Editing a minibinder against a syntaxin N-terminal domain-containing protein

The target is a syntaxin N-terminal domain-containing protein from Pentapetalae, possibly just one domain of it.

Target sequence: MSFQDPGRSSGPRRGNVNGKQDPTQAMASGIFQINTAVSTFQRLVNTLGTPKDTPELRDKLHKTRLHIGQLVKDTSAKLKQASETDH

Starting minibinder: NPNNVERARLAPPTRAFLRKINRRIRYLKRARAGTSSGRRRSRASTELGHLESGRASLNLRLALLEKEQAADDAAQ

Folding the sequences together gives this model.
Amino acid sequence: MSFQDPGRSSGPRRGNVNGKQDPTQAMASGIFQINTAVSTFQRLVNTLGTPKDTPELRDKLHKTRLHIGQLVKDTSAKLKQASETDH
Amino acid sequence: NPNNVERARLAPPTRAFLRKINRRIRYLKRARAGTSSGRRRSRASTELGHLESGRASLNLRLALLEKEQAADDAAQ
């Protein structure tokens, strides 16, 4: 039994051999990461005002919000790139 | 309510991103319908699958945020 799943992709980036810059796979990875980061943000917000509310937690909340902003920016660019790709 | 302040900071950028997803979905459905290329139809369908799944997940996240916001407002 193994917790490391050899060859498992935590998104399209590791198992993708369709093309090294496939915009569809990059966009899918971005959306997955946004969903994960939003879930993390929601959990951190629900921790505010509890005994686990520490300066470190509030720093993580801030950084997660900035990370979501960057992910949205990057993934929006990938959506645009996908729409501009010619076949 | 400091929790609701944070929830309010997240909702607008998430909704803006959802609008971009919806715009892309509409474009892809039209492009898929208008092409005779099987390859282009297959690529559009693959991207639509990712977009529609992502949209569903993010809408669920927004609905949870709104539910939590209303619950915290009612407790005040």
């Amino acid at each position: 039994m193994s917790f490391q799943d050899p060859g498992r992709s935590s998104g399209p980036r590791r198992g993708n051999v369709n093309g090294k810059q496939d915009p569809t796979q990059a966009m899918a990875s971005g959306i997955f990461q946004i969903n994960t980061a939003v879930s993390t943000f929601q959990r951190l917000v629900n921790t505010l005002g509890t005994p686990k509310d520490t300066p470190e937690l509030r720093d993580k909340l801030h950084k997660t919000r900035l990370h979501i902003g960057q992910l949205v920016k990057d993934t929006s660019a990938k959506l645009k790139q996908a729409s501009e790709t010619d076949h | 309510n400091p929790n609701n302040v944070e929830r309010a900071r997240l909702a607008p950028p998430t909704r803006a991103f959802l609008r971009k997803i919806n715009r892309r979905i509409r474009y892809l459905k039209r492009a898929r319908a208008g092409t005779s290329s099987g390859r282009r139809r297959s690529r559009a369908s693959t991207e639509l699958g990712h977009l529609e799944s992502g949209r569903a997940s993010l809408n669920l996240r927004l609905a949870l945020l709104e539910k939590e916001q209303a619950a915290d407002d009612a407790a005040q």

All structures and binding effects described here were inferred by computation, and none was observed in an experiment.

The first step combined F17S, H50S and L64S, and the modelled interaction got much weaker. Phe17, in the binder's first helix, had rested against the target's Ile31, Ile34, Val72, Thr75 and Leu79, whereas serine only grazed that surface. In the second helix, Ser50 kept little of the histidine's contact with target Ala28, and Ser64 formed a hydrogen bond to target Gln42 while the binder's Arg61 lost one. Uncovering the hydrophobic patch probably cost the most, though the edits were not separated. The starting sequence remained the working design.

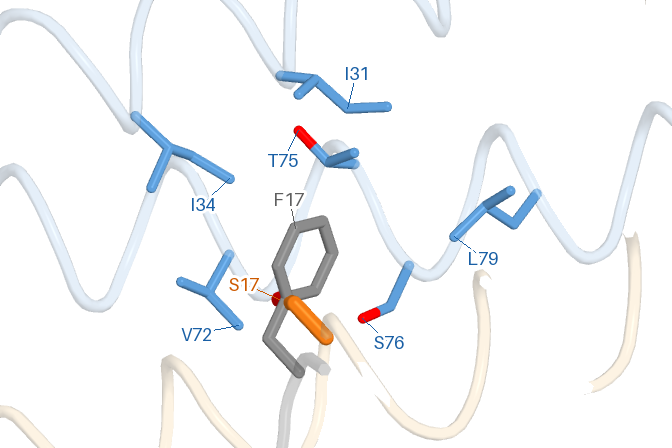
F17S, with the old side chain in gray, the new one in orange and target residues including Ile31, Ile34, Val72 and Leu79 in blue. In every panel, a dashed line is a polar contact in that particular model; the discussion ignores those that don't recur across predictions.

The next step, E47L with H50Q, was expected to reduce affinity. The binder's Glu47 had lain against target Thr24 and Met27, but leucine reached only Thr24. Gln50 met target Ala28 as histidine had. With contacts elsewhere both gained and lost, the cause was unclear, and neither edit was kept.

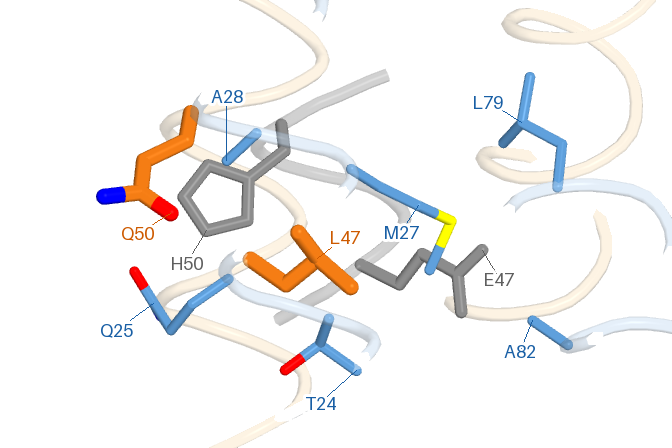
E47L and H50Q near target Thr24, Met27 and Ala28.

With F17M, S57T and L64A, the binder was less likely to bind, by the model. Met17 still reached target Ile34, Val72 and Thr75 but let go of Ile31 and Leu79. Thr57 sat more closely against target Asn35, and Ala64 only brushed Gln42, like the leucine before it. The slimmer methionine may have covered the patch less well than the ring, although its share of the result was uncertain. The set was dropped.

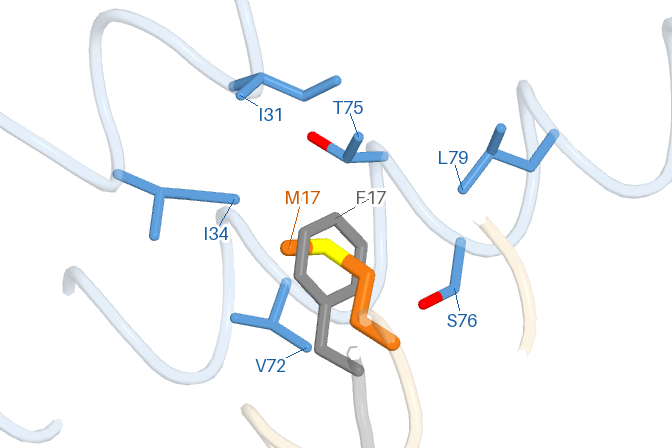
F17M among target Ile31, Ile34, Val72, Thr75, Ser76 and Leu79.

T46S left predicted binding essentially unchanged. Neither threonine nor serine at this spot in the binder's second helix made lasting contact with the target, so removing a methyl group presumably mattered little. The working design kept Thr46.

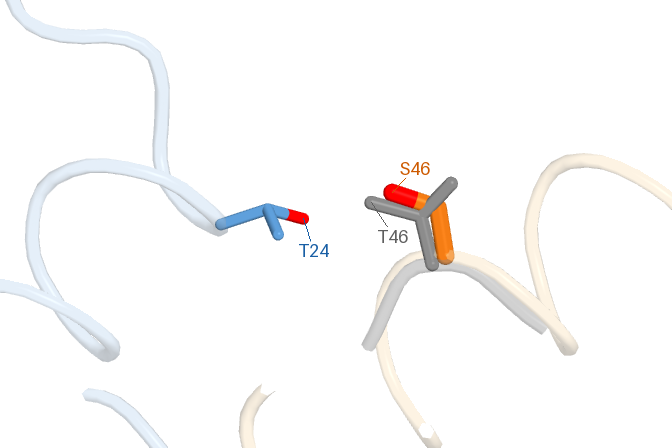
T46S and target Thr24.

Together, R9Y, R24K and L51E were predicted to diminish binding sharply. The binder's Arg9 had lain against the like-charged target Arg65, Arg24 against Leu79, Ala82 and Ser83, and Leu51 against Met27. The variant could not be placed reliably on the target, so its new contacts were unknown. A carboxylate beside a nonpolar methionine was a plausible liability, since burying a charge costs it the surrounding water. All three edits were discarded.

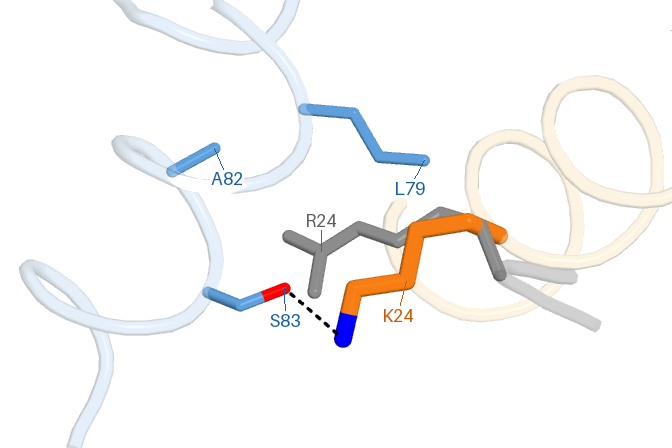
R24K beside target Leu79, Ala82 and Ser83.

The pair I21P and L51Q also made the modelled interaction far weaker, and was set aside. The binder's Ile21 had only skimmed target Ile31, but proline lacks the backbone hydrogen that a helix needs and may have distorted the first helix. Glutamine, meanwhile, replaced the leucine next to target Met27 with a polar group. No dependable binding arrangement emerged, and either edit could have been responsible.

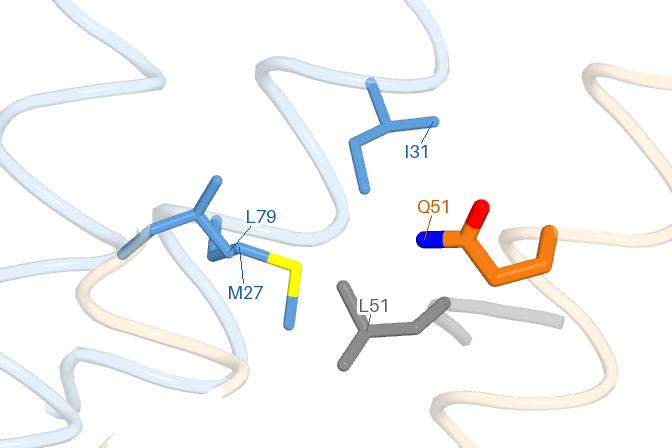
L51Q, with the variant laid onto the earlier design's pose, near target Met27, Ile31 and Leu79.

On its own, L58F was expected to reduce affinity. Leu58, in the binder's second helix, had leaned on target Asn35, while the phenylalanine met Ile34 instead. That looks like a good hydrophobic pairing, so the contacts did not explain the result, though the rigid ring may have been too bulky. Leucine stayed.

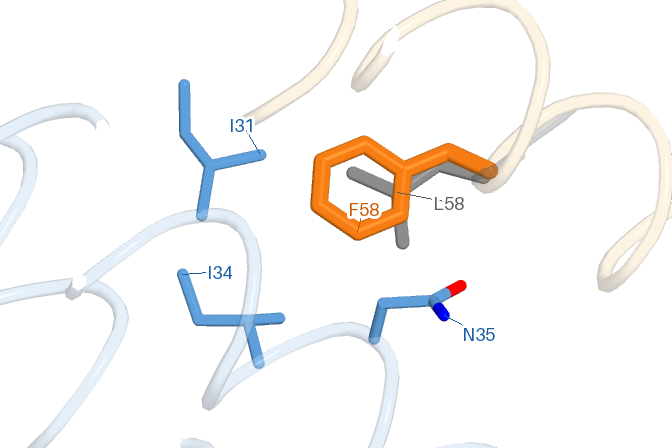
L58F beside target Ile31, Ile34 and Asn35.

A step with F17Y, E47Y and E68A left the binder much less likely to bind, by the model. It added a hydroxyl to the ring in the hydrophobic patch, put a large aromatic group where Glu47 had met target Thr24 and Met27, and removed the side chain that hydrogen-bonded to target Asn46. The predicted placement was too uncertain to show which mattered, and none was retained.

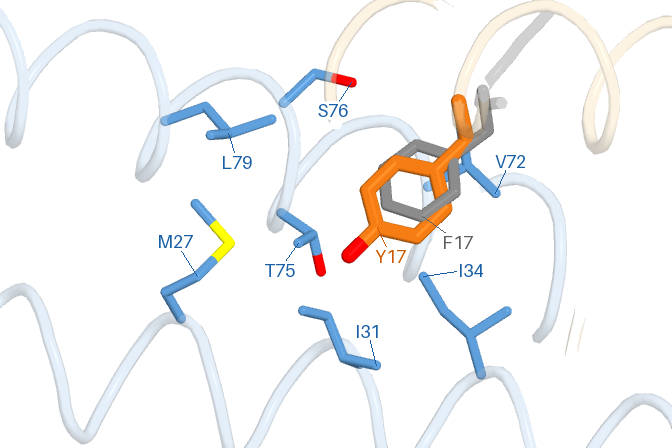
F17Y with target residues including Ile31, Ile34, Val72, Thr75 and Leu79.

L51S alone was predicted to diminish binding greatly. The binder's leucine had covered target Met27, and with serine there the model no longer settled on a trustworthy complex. This step isolated the position: glutamate, glutamine and serine had all accompanied large predicted losses, and serine needed no other edit to cause one. Leu51 appeared to be a hydrophobic anchor, and it was kept.

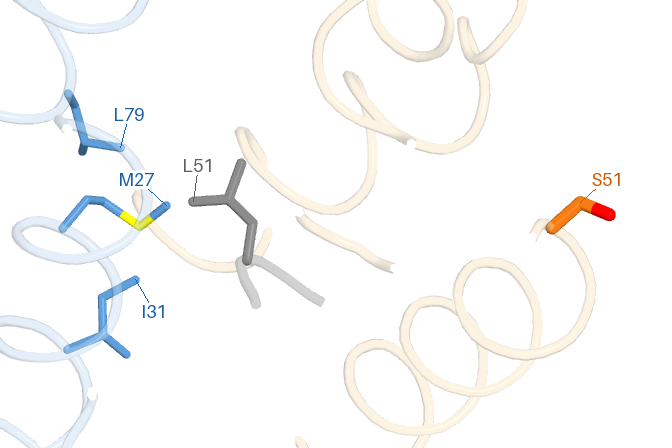
L51S, with the variant laid onto the earlier design's pose, near target Met27, Ile31 and Leu79.

R40Q had no clear effect on expected affinity. Neither side chain at this position in the binder's second helix engaged the target consistently. A hydrogen bond appeared between the backbone of binder Leu58 and target Asn35, with no evident benefit, and the edit was not adopted.

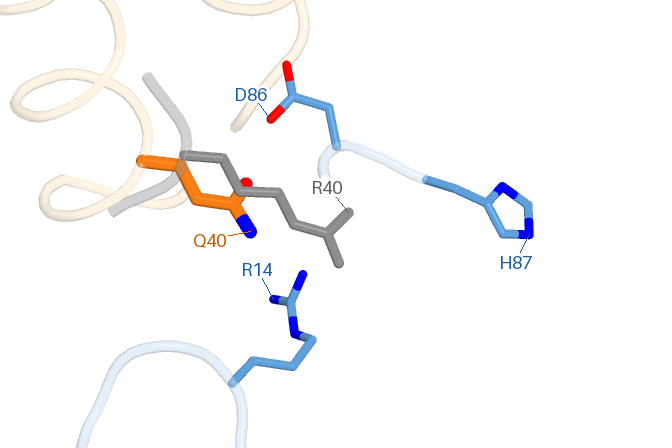
R40Q with target Arg14, Asp86 and His87.

When P13E and S42A were made together, the modelled interaction got stronger. Pro13, in the binder's first helix, had made no sustained contact, but glutamate formed a salt bridge with target Arg65 and lay against Val72. Position 42 stayed out of the interface. Binder Leu10 and Ile21 gained contact with target Arg65 and Ile31, respectively, while Asn3 and Glu6 lost contacts around Val45. The charge pair may have helped, as may the greater helix-forming tendency of both new residues. This variant became the working design.

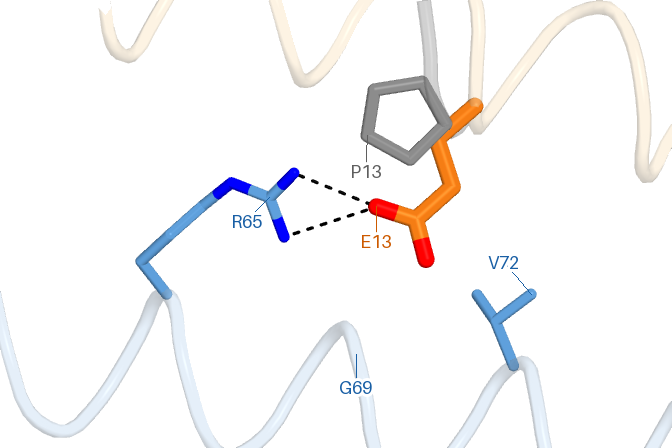
P13E near target Arg65, Gly69 and Val72.

Adding R9I, K29R and E47Q was expected to enhance affinity further. Ile9 settled against target Arg65, which the binder's Arg9 by then only brushed, and the swap removed a positive charge from beside another. Gln47 preserved the glutamate's contacts with target Thr24 and Met27, and position 29 remained out of contact. Relief of repulsion was a reasonable explanation, but no edit was tested alone. Binder Glu13 lost its salt bridge here, suggesting that this bridge was dispensable. All three edits were carried forward.

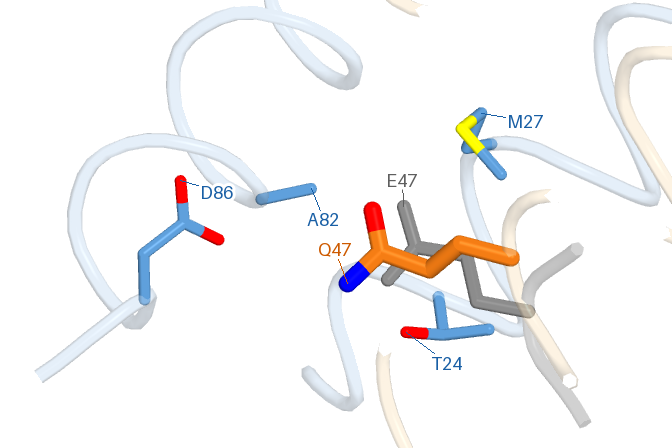
E47Q with target Thr24, Met27, Ala82 and Asp86.

R61F was predicted to boost binding over that working design. Arg61, in the binder's second helix, had hydrogen-bonded to target Asn35, Ser39 and Gln42 and stretched across Val38. Phenylalanine instead nestled against Val38, Phe41 and Ile68, and the binder shifted on the target, bringing its Asn3 and Arg7 near target Arg65. Burying a ring among nonpolar side chains probably outweighed the lost hydrogen bonds, for which water competes. The edit joined the working design.

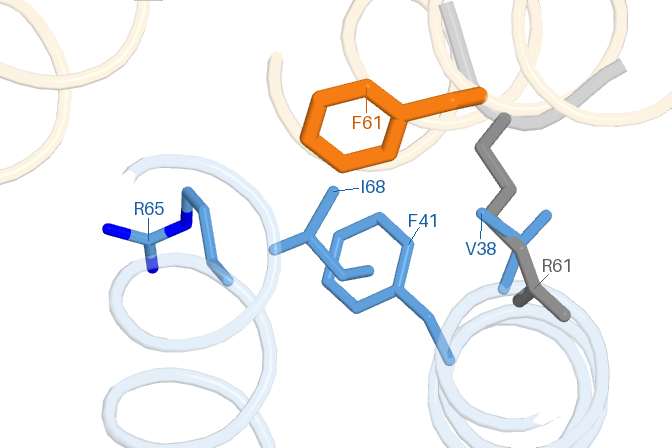
R61F, with the old binder laid onto the new pose, among target Val38, Phe41, Arg65 and Ile68.

After N3E, T14V and E66K, the modelled interaction was about as strong as before. The binder's Asn3 had hydrogen-bonded to target Arg65, and Glu3 made a salt bridge there and a hydrogen bond to His62. Val14 only grazed target Val72, as threonine had, and position 66 had no regular partner. Trading one polar interaction for another near the binder's end may have offered little, and the set was left out.

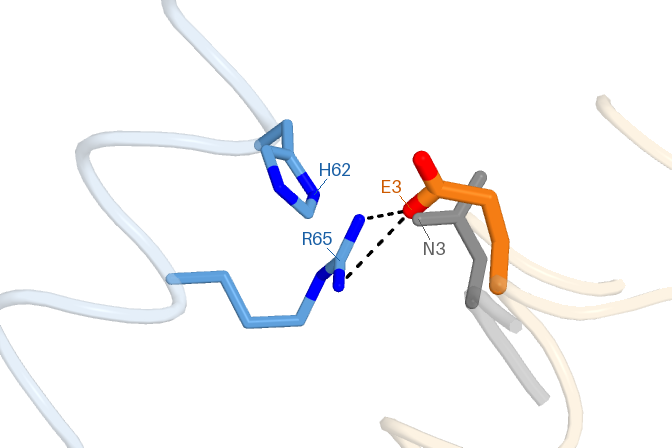
N3E beside target His62 and Arg65.

R39Q made the binder neither more nor less likely to bind, by the model. This position in its second helix held no persistent target contact with either residue, which likely explained the indifference. Arg39 stayed.

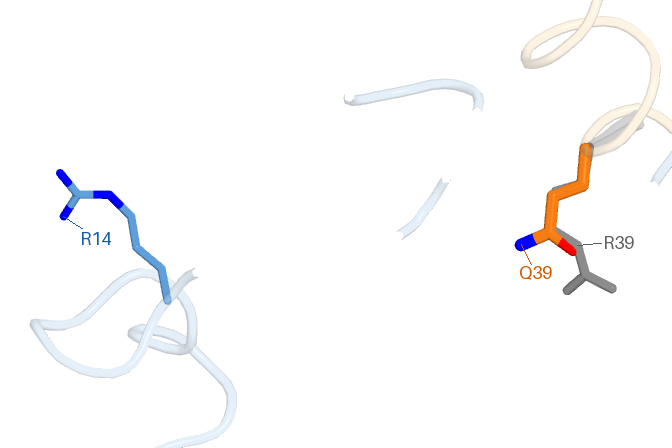
R39Q and target Arg14.

F17L with R39V likewise left expected affinity about level. In the shifted arrangement, Phe17 had rested on target Val72, Thr75, Ser76 and Leu79, and leucine kept all but Leu79. Val39 stayed clear of the target. Binder Lys20 lost its hydrogen bond to target Ser76, while Arg24, Tyr27 and Gln47 gained contacts. An aromatic ring therefore seemed optional at position 17 in this setting, but the working design was not changed.

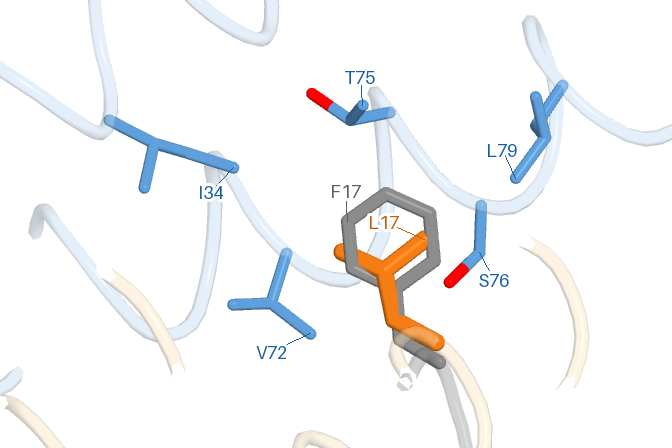
F17L among target Ile34, Val72, Thr75, Ser76 and Leu79.

The best design overall carried R9I, P13E, K29R, S42A, E47Q and R61F. It was predicted to bind far better than the starting sequence, with a confidently modelled interface.

Final sequence: NPNNVERAILAPETRAFLRKINRRIRYLRRARAGTSSGRRRARASTQLGHLESGRASLNLFLALLEKEQAADDAAQ

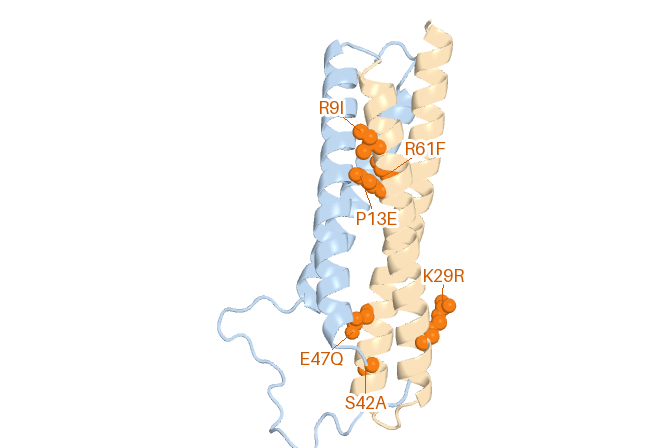
The whole final complex, with the target in pale blue, the binder in pale orange and side chains that differ from the start as orange spheres.

For this target, the predictions favored hydrophobic anchors on both binder helices. The best supported were Leu51 against target Met27 and Ile31, and Phe61 against Val38, Phe41 and Ile68. Position 17 appeared to need a sizeable nonpolar side chain over target Val72, Thr75 and Leu79: phenylalanine served, leucine was tolerated in the later arrangement, and sets containing serine, methionine or tyrosine fared worse in the earlier one. At position 58, leucine was preferred to phenylalanine.

Around those anchors, the predictions favored neutral or acidic neighbors for target Arg65, which formed salt bridges with binder Glu6 and Glu68 in the final model, although Arg7 was tolerated nearby and a set adding Glu3 brought no gain. Binder Lys20, Arg24, Ser53, Ser57 and Lys67 supplied further polar links whose individual worth went untested. The computed results argued against polar or charged residues at position 51 and, less directly, proline at position 21, and showed little to gain from the edits tried at the noncontacting positions 39, 40 and 46.